The binder covered a surface made mostly of loops on an archaeal protein, the ferredoxin component of the naphthalene 1,2-dioxygenase/salicylate 5-hydroxylase systems. The loops presented histidine, tryptophan, phenylalanine and proline rings alongside small residues with accessible backbone, and several glutamates added negative charge to the patch.

Target sequence: MTKFLVDKAVNIPEGKLKNITAAGKEIVIANVKGEYYAINNICTHAGAELHEGVLEGKELICPWHGAKWDVQTGDLIWFPQKLKNQQSYNVLIEGDNVFVEI

The binder was an antibody Fv with a heavy and a light chain, each numbered sequentially here rather than by an antibody scheme.

Starting design: VH: QVQLVESGGGVVRPGRSLRLSCAASGFTFRSYAMNWVRQAPGKGLEWVAYISSSGSYTYYRDSVKGRFTISRDDSKNTLYLQMNSLRTEDTAVYYCARDGRYYIRGYYYSYVMDVWGLGTTVTVSS VL: DIVMTQSPLSLSVTPGEPASISCRSSQSLQYSGGNSFLDWYLQKPGHSPQLLIYLSSKRFSGVPDRFSGSGSGTEYTLKISRVEAEDVGVYYCMQNFFLPLTFGQGTKLEIK

All structures and outcomes described here were computed predictions, and none was checked in an experiment. Each variant was built from the current lead and compared with it, beginning with the starting design.

Heavy p.Met113Gly + light p.Tyr31Phe sharply decreased predicted affinity. Light Tyr31, in CDR-L1, had rested against target His65 and Trp78, whereas heavy Met113, in CDR-H3, had made no lasting contact with the target. The variant could not be placed on the target with confidence, so its contacts were unknown. Phenylalanine kept the ring but lacked the hydroxyl, and glycine may have loosened the base of CDR-H3. Neither swap could be blamed separately, and both were dropped.

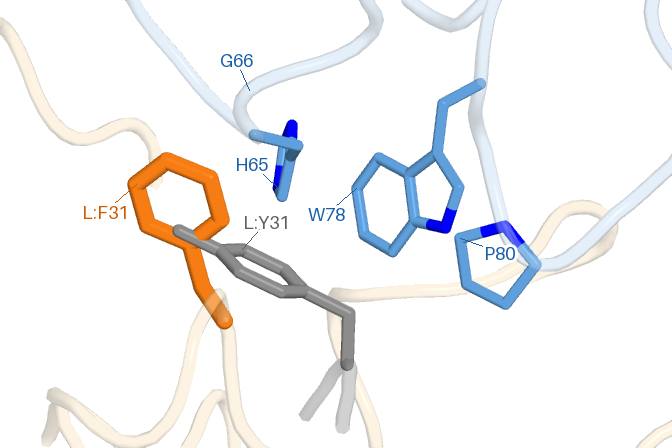
Light p.Tyr31Phe is shown with the old side chain in gray, the new one in orange, and target His65, Gly66, Trp78 and Pro80 in blue. Throughout, dashed lines are the polar contacts of just the one model drawn; the description keeps to bonds found in a majority of the models.

With heavy p.Tyr111Asp + light p.Asn96Asp, predicted affinity decreased greatly. Heavy Tyr111 in CDR-H3 and light Asn96 in CDR-L3 had both leaned on target Trp64, and the backbone of light Asn96 had hydrogen-bonded to target His65. No reliable binding geometry emerged for the variant. Adding two carboxylates near the same tryptophan may have been costly, since charged groups resist losing their water and repel each other. The pair did not reveal what either swap would do alone, and the starting design remained the current lead.

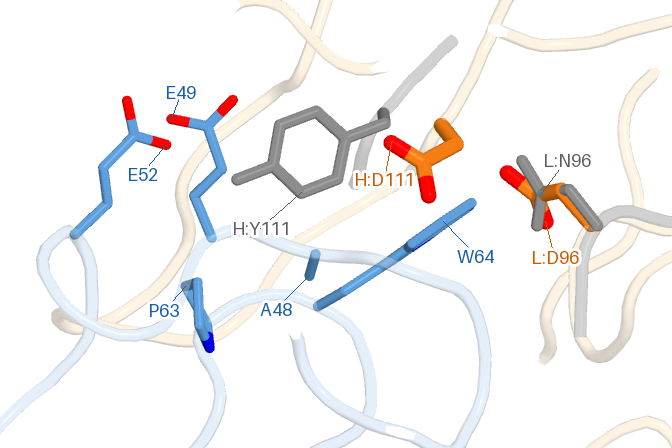
Heavy p.Tyr111Asp + light p.Asn96Asp is laid onto the earlier design's pose near target Glu49, Glu52, Pro63 and Trp64.

Heavy p.Ser54Ile + heavy p.Tyr108Thr left predicted affinity about the same. In CDR-H2, heavy Ser54 had hydrogen-bonded to target Glu26, and isoleucine replaced that bond with packing against target Glu26, Ile42 and Glu49. In CDR-H3, heavy Tyr108 had covered target His65 and Gly66, while the smaller threonine only grazed target Pro63. Heavy Tyr57 also gained contact with target Thr44. The gains and losses may have cancelled, or each may have mattered little. Neither swap was kept.

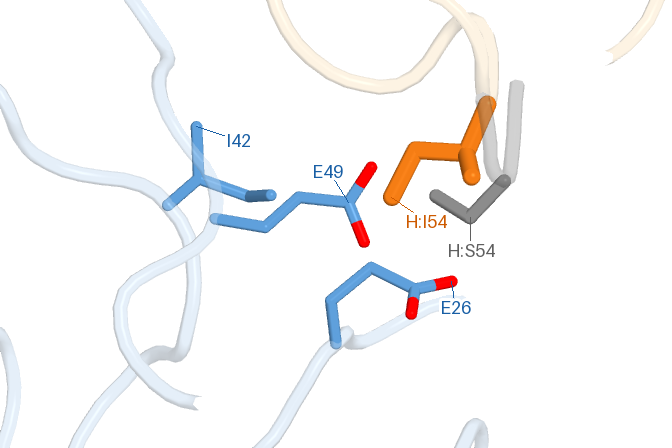
Heavy p.Ser54Ile is shown beside target Glu26, Ile42 and Glu49.

Light p.Leu101Phe increased predicted affinity. The leucine at this CDR-L3 position had made no consistent contact with the target, but phenylalanine reached target Trp64. Elsewhere, heavy Tyr50 gained a hydrogen bond to the backbone of target Ala46, and heavy Tyr57 settled against target His45. The larger, flat side chain probably filled space beside the tryptophan that leucine had left open, burying more nonpolar surface. This variant became the current lead.

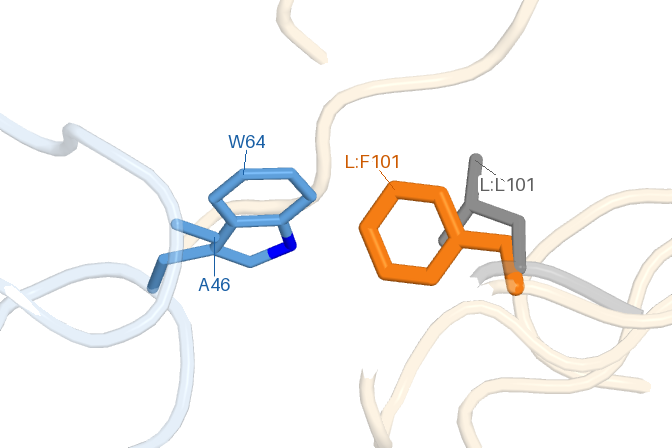
Light p.Leu101Phe is shown with target Ala46 and Trp64, with the old binder laid onto the new pose.

Light p.Leu99Phe brought a decrease in predicted affinity. In the current lead, this CDR-L3 leucine had fitted against target His45 and Ala46, whereas phenylalanine made only glancing contact with target His45 and Gln81. Heavy Tyr50 picked up packing on target Ala46, and heavy Tyr109 traded packing on target Trp64 for packing on target Glu52. A rigid ring apparently suited this spot less well than a branched side chain, although both were hydrophobic. Leucine was retained.

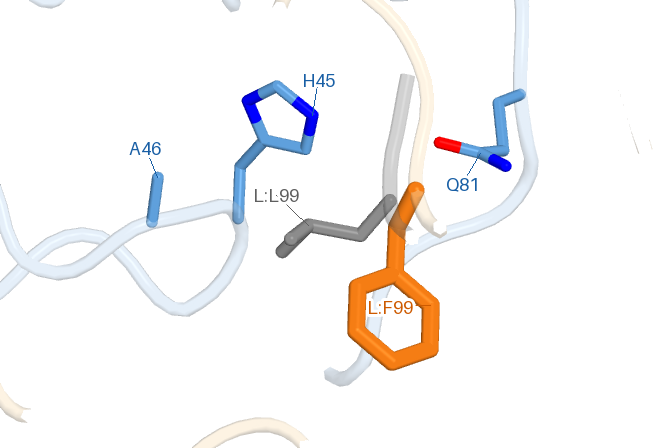
Light p.Leu99Phe is shown next to target His45, Ala46 and Gln81.

After light p.Phe98His, predicted affinity decreased. Light Phe98, also in CDR-L3, had lain against target Gln81. The histidine variant gave no dependable arrangement of the complex, so the explanation remained tentative. Histidine is smaller and more polar than phenylalanine, and it may have offered a poorer packing surface at this edge of the site. The swap was not carried forward.

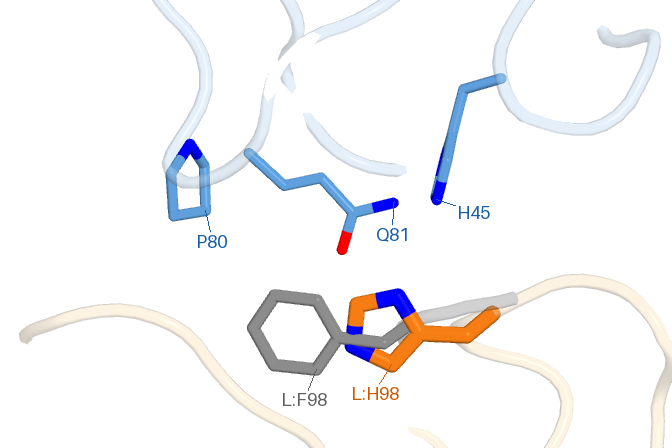
Light p.Phe98His is shown with target His45, Pro80 and Gln81.

For heavy p.Tyr111His, predicted affinity was essentially unchanged. Histidine lay against target Trp64 as tyrosine had, although heavy Tyr50 lost its hydrogen bond to the backbone of target Ala46. The result suggested that this CDR-H3 position did not need the full size of tyrosine or its hydroxyl. With no advantage to the swap, the current lead stayed as it was.

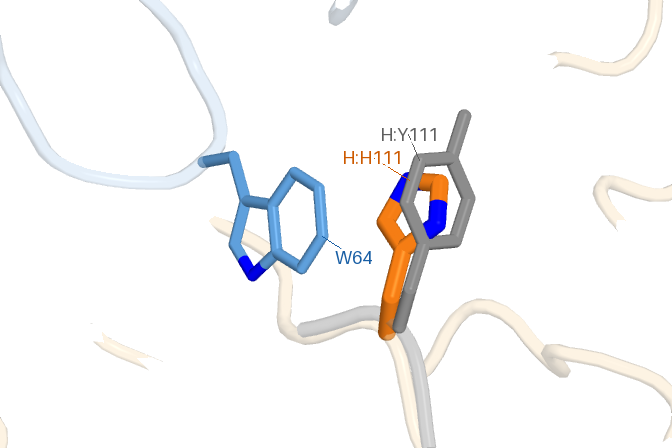
Heavy p.Tyr111His is shown beside target Trp64.

Heavy p.Arg101Glu + heavy p.Tyr111Asp produced a large decrease in predicted affinity. Heavy Arg101, in CDR-H3, had formed a salt bridge with target Glu52, and heavy Tyr111 had contacted target Trp64. The variant's position on the target was too uncertain to assign new contacts. Reversing the arginine's charge would be expected to turn attraction to the glutamate into repulsion, but this variant could not separate that effect from the added aspartate. Both swaps were set aside.

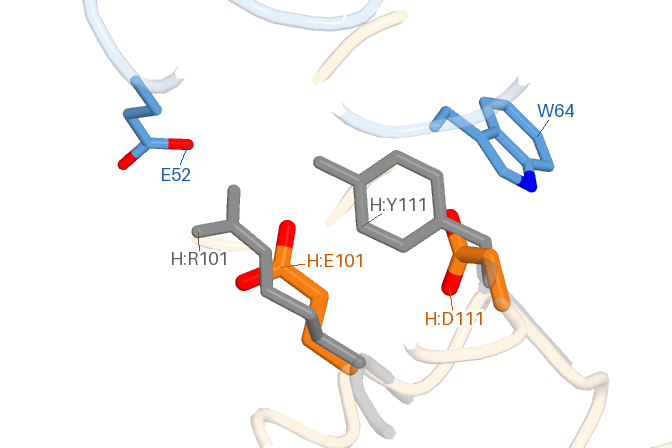
Heavy p.Arg101Glu + heavy p.Tyr111Asp is laid onto the earlier design's pose with target Glu52 and Trp64.

Heavy p.Arg101Leu decreased predicted affinity steeply. Leucine preserved some of the arginine's aliphatic bulk but could not form its salt bridge with target Glu52, and no convincing complex was obtained. Because this swap stood alone, it showed that losing the arginine was enough for a large predicted penalty, even without adding a negative charge. The charge pair was probably an anchor of the interface, and arginine was kept.

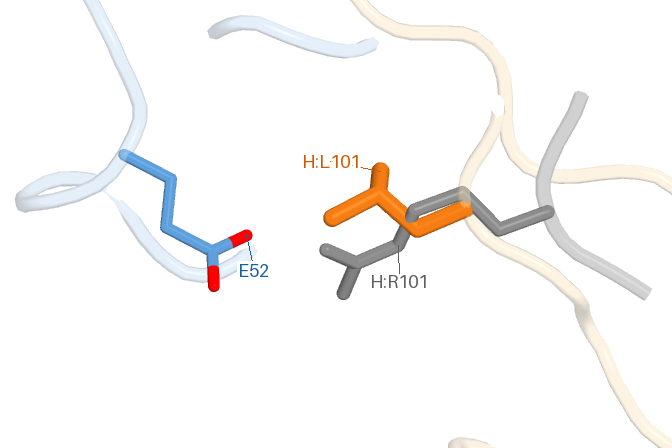
Heavy p.Arg101Leu is shown with target Glu52.

With heavy p.Tyr50Phe + heavy p.Arg101Ser, the decrease in predicted affinity was again large. Heavy Tyr50, in CDR-H2, had hydrogen-bonded to the backbone of target Ala46 and touched target Trp64. Phenylalanine removed its hydroxyl, while serine removed the charge that had paired with target Glu52. The variant could not be positioned reliably. The outcome fitted the other losses of heavy Arg101 and left the contribution of the hydroxyl unresolved. Neither swap was adopted.

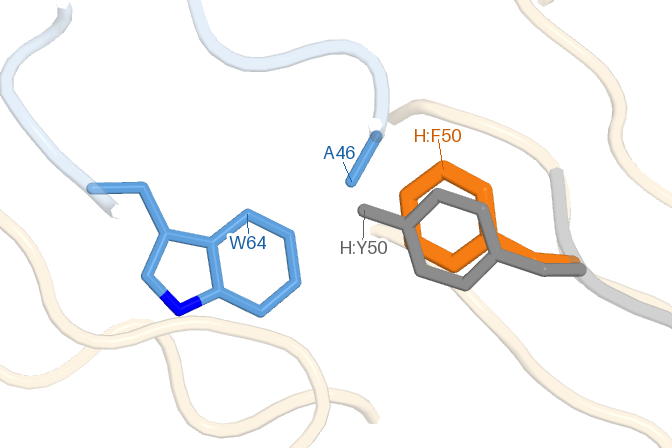
Heavy p.Tyr50Phe is shown near target Ala46 and Trp64, with the variant laid onto the earlier design's pose.

Light p.Phe97Asn decreased predicted affinity. The CDR-L3 phenylalanine had nestled against target His65, Phe79 and Pro80 while its backbone hydrogen-bonded to target His45. Asparagine kept the backbone bond but lost the ring packing. Heavy Tyr57 also lost contact with target His45, and heavy Tyr109 lost both its hydrogen bond to target Glu52 and its packing on target Trp64. Light Tyr31 gained a hydrogen bond to the backbone of target Gly66 and contact with target Phe79, which apparently did not compensate. This cluster of rings seemed to prefer an aromatic partner to a small amide, and phenylalanine stayed.

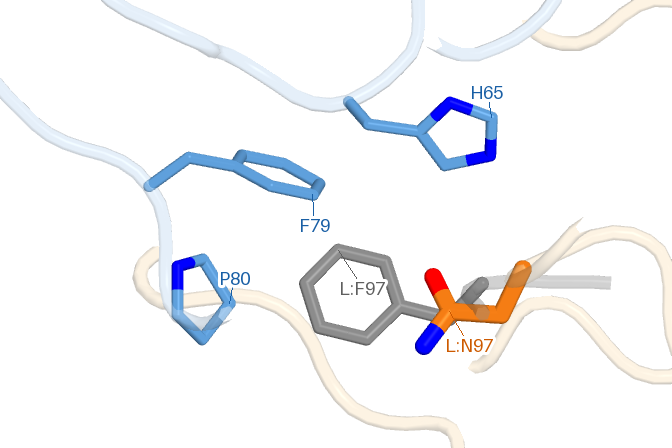
Light p.Phe97Asn is shown with target His65, Phe79 and Pro80.

Heavy p.Ser52Asn gave an increase in predicted affinity. The CDR-H2 serine had only brushed target Gly47, whereas asparagine hydrogen-bonded to that residue's backbone. Glycine leaves its backbone accessible, and the longer amide side chain probably bridged a gap that serine could not. Hydrogen bonds also appeared from heavy Ser56 to target Glu26 and from light Tyr31 to the backbone of target Gly66. The variant became the current lead, carrying heavy Asn52 together with light Phe101.

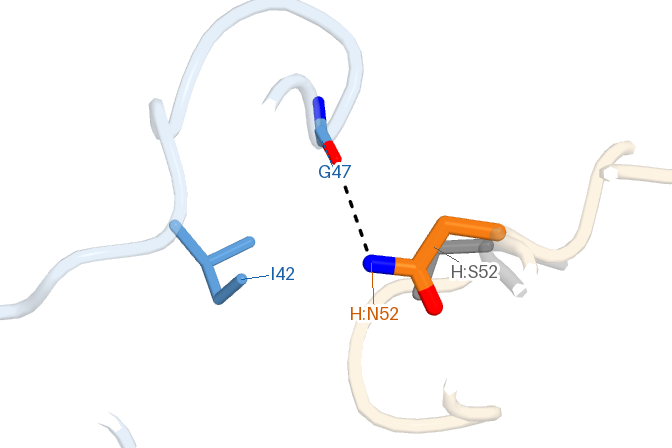
Heavy p.Ser52Asn is shown beside target Ile42 and Gly47.

Following heavy p.Tyr108Leu + heavy p.Ser110Tyr, predicted affinity increased. In the current lead, heavy Tyr108 had sat against target Pro63, and leucine did the same. Heavy position 110 made only marginal contact with target Trp64 as either serine or tyrosine. The contacts therefore did not explain the gain. A change in the shape or internal packing of CDR-H3 was possible, but neither swap could be credited alone. Both entered the current lead.

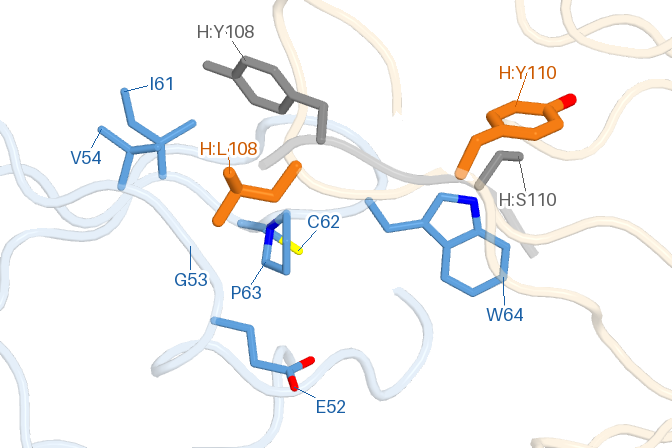
Heavy p.Tyr108Leu + heavy p.Ser110Tyr is shown with target residues including Glu52, Val54, Pro63 and Trp64.

Light p.Phe98Ser strongly decreased predicted affinity. Where phenylalanine had packed against target Gln81, serine merely skimmed target His45 and Gln81. The neighbouring light Phe97 lost its packing on target His65 and Phe79, and heavy Tyr57 lost contact with target His45. Together with the histidine variant, this suggested that a large nonpolar ring at light position 98 helped seat the surrounding loop as well as making its own contact. The swap was discarded.

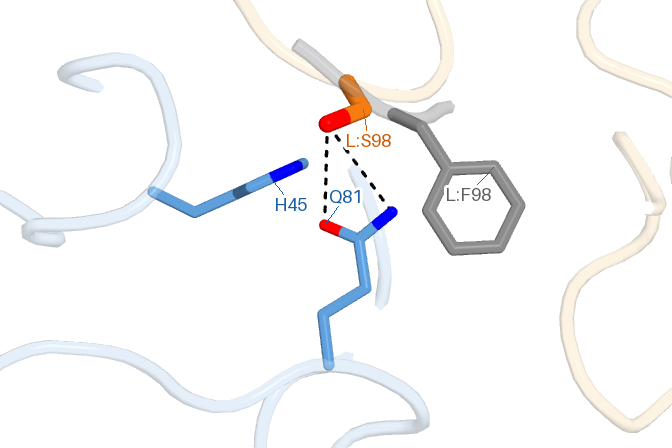
Light p.Phe98Ser is shown next to target His45 and Gln81.

Heavy p.Tyr107Asn + light p.Phe98Met led to a large decrease in predicted affinity. Heavy Tyr107, in CDR-H3, had been in faint contact with target Cys62 and Pro63. Asparagine instead hydrogen-bonded to the backbone of target Glu52 and Gly53 and lay against target Gly53 and Val54. Light Met98 kept the contact with target Gln81 and added target His45 and Phe79. These seemingly richer contacts did not account for the loss. The outcome agreed with the other replacements of light Phe98, although the heavy swap might also have contributed. The current lead was unchanged.

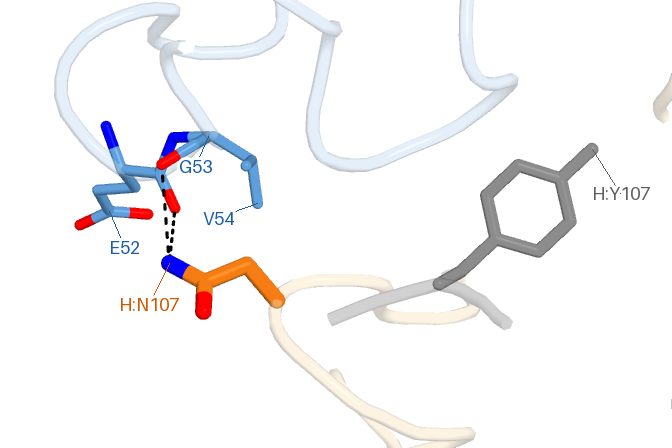
Heavy p.Tyr107Asn is shown with target Glu52, Gly53 and Val54, with the old binder laid onto the new pose.

With heavy p.Tyr111Asp, predicted affinity increased. Aspartate maintained the tyrosine's contact with target Trp64. Heavy Tyr109 gained packing on that tryptophan and light Ser32 gained a hydrogen bond to the backbone of target His65, while heavy Tyr50 lost its bond to the backbone of target Ala46. The shorter side chain may have let nearby residues settle more closely. The same swap had appeared in two much poorer variants, which cast suspicion on its partners there, light p.Asn96Asp and heavy p.Arg101Glu, although the surrounding sequence had also changed since then. This variant became the current lead.

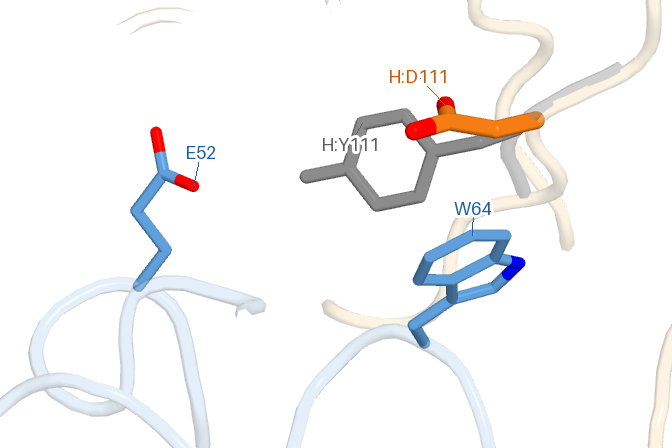
Heavy p.Tyr111Asp is shown with target Glu52 and Trp64.

The best design overall combined light p.Leu101Phe + heavy p.Ser52Asn + heavy p.Tyr108Leu + heavy p.Ser110Tyr + heavy p.Tyr111Asp. Its predicted affinity was far higher than that of the starting design, and its interface was modelled with confidence.

Final design: VH: QVQLVESGGGVVRPGRSLRLSCAASGFTFRSYAMNWVRQAPGKGLEWVAYINSSGSYTYYRDSVKGRFTISRDDSKNTLYLQMNSLRTEDTAVYYCARDGRYYIRGYLYYDVMDVWGLGTTVTVSS VL: DIVMTQSPLSLSVTPGEPASISCRSSQSLQYSGGNSFLDWYLQKPGHSPQLLIYLSSKRFSGVPDRFSGSGSGTEYTLKISRVEAEDVGVYYCMQNFFLPFTFGQGTKLEIK

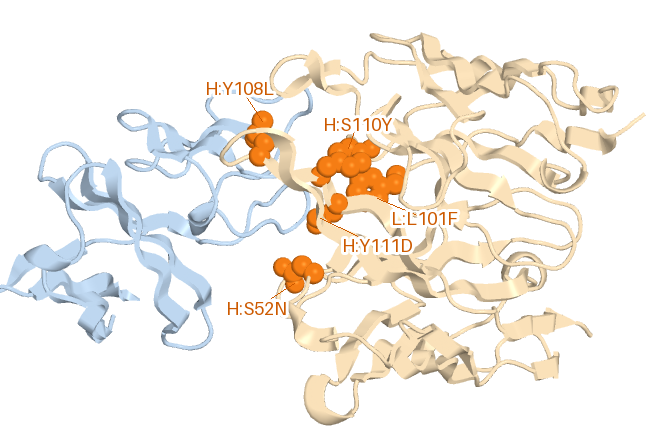
The whole final complex is shown with the target in pale blue, the binder in pale orange and the side chains that differ from the start as orange spheres.

Taken together, the predictions favored a binder that paired a positive charge with target Glu52 and set nonpolar side chains against the target's rings. Heavy Arg101 supplied the charge, and every variant lacking it had much lower predicted affinity. In CDR-L3, the preferred pattern was light Phe97 against target His65, Phe79 and Pro80, light Phe98 against target Pro80 and Gln81, and light Phe101 against target Trp64. Light position 99, over target His45 and Ala46, did better with leucine than with a ring.

Around this core, the predictions favored hydrogen bonds to exposed loop backbone, most clearly from heavy Asn52 to target Gly47. The best design also held target Glu26 with heavy Ser54 and Ser56, covered the loop around target His45 with heavy Tyr57, and paired the backbones of heavy Tyr109 and target Pro63, though no variant isolated those residues. Heavy position 111 accepted smaller polar side chains, with aspartate preferred to tyrosine in the final background, and heavy Leu108 and Tyr110 were supported only as a pair. The changes to avoid, by these predictions, were removing the arginine at heavy position 101, putting smaller or more polar residues at light positions 97 and 98, and enlarging light position 99 to phenylalanine.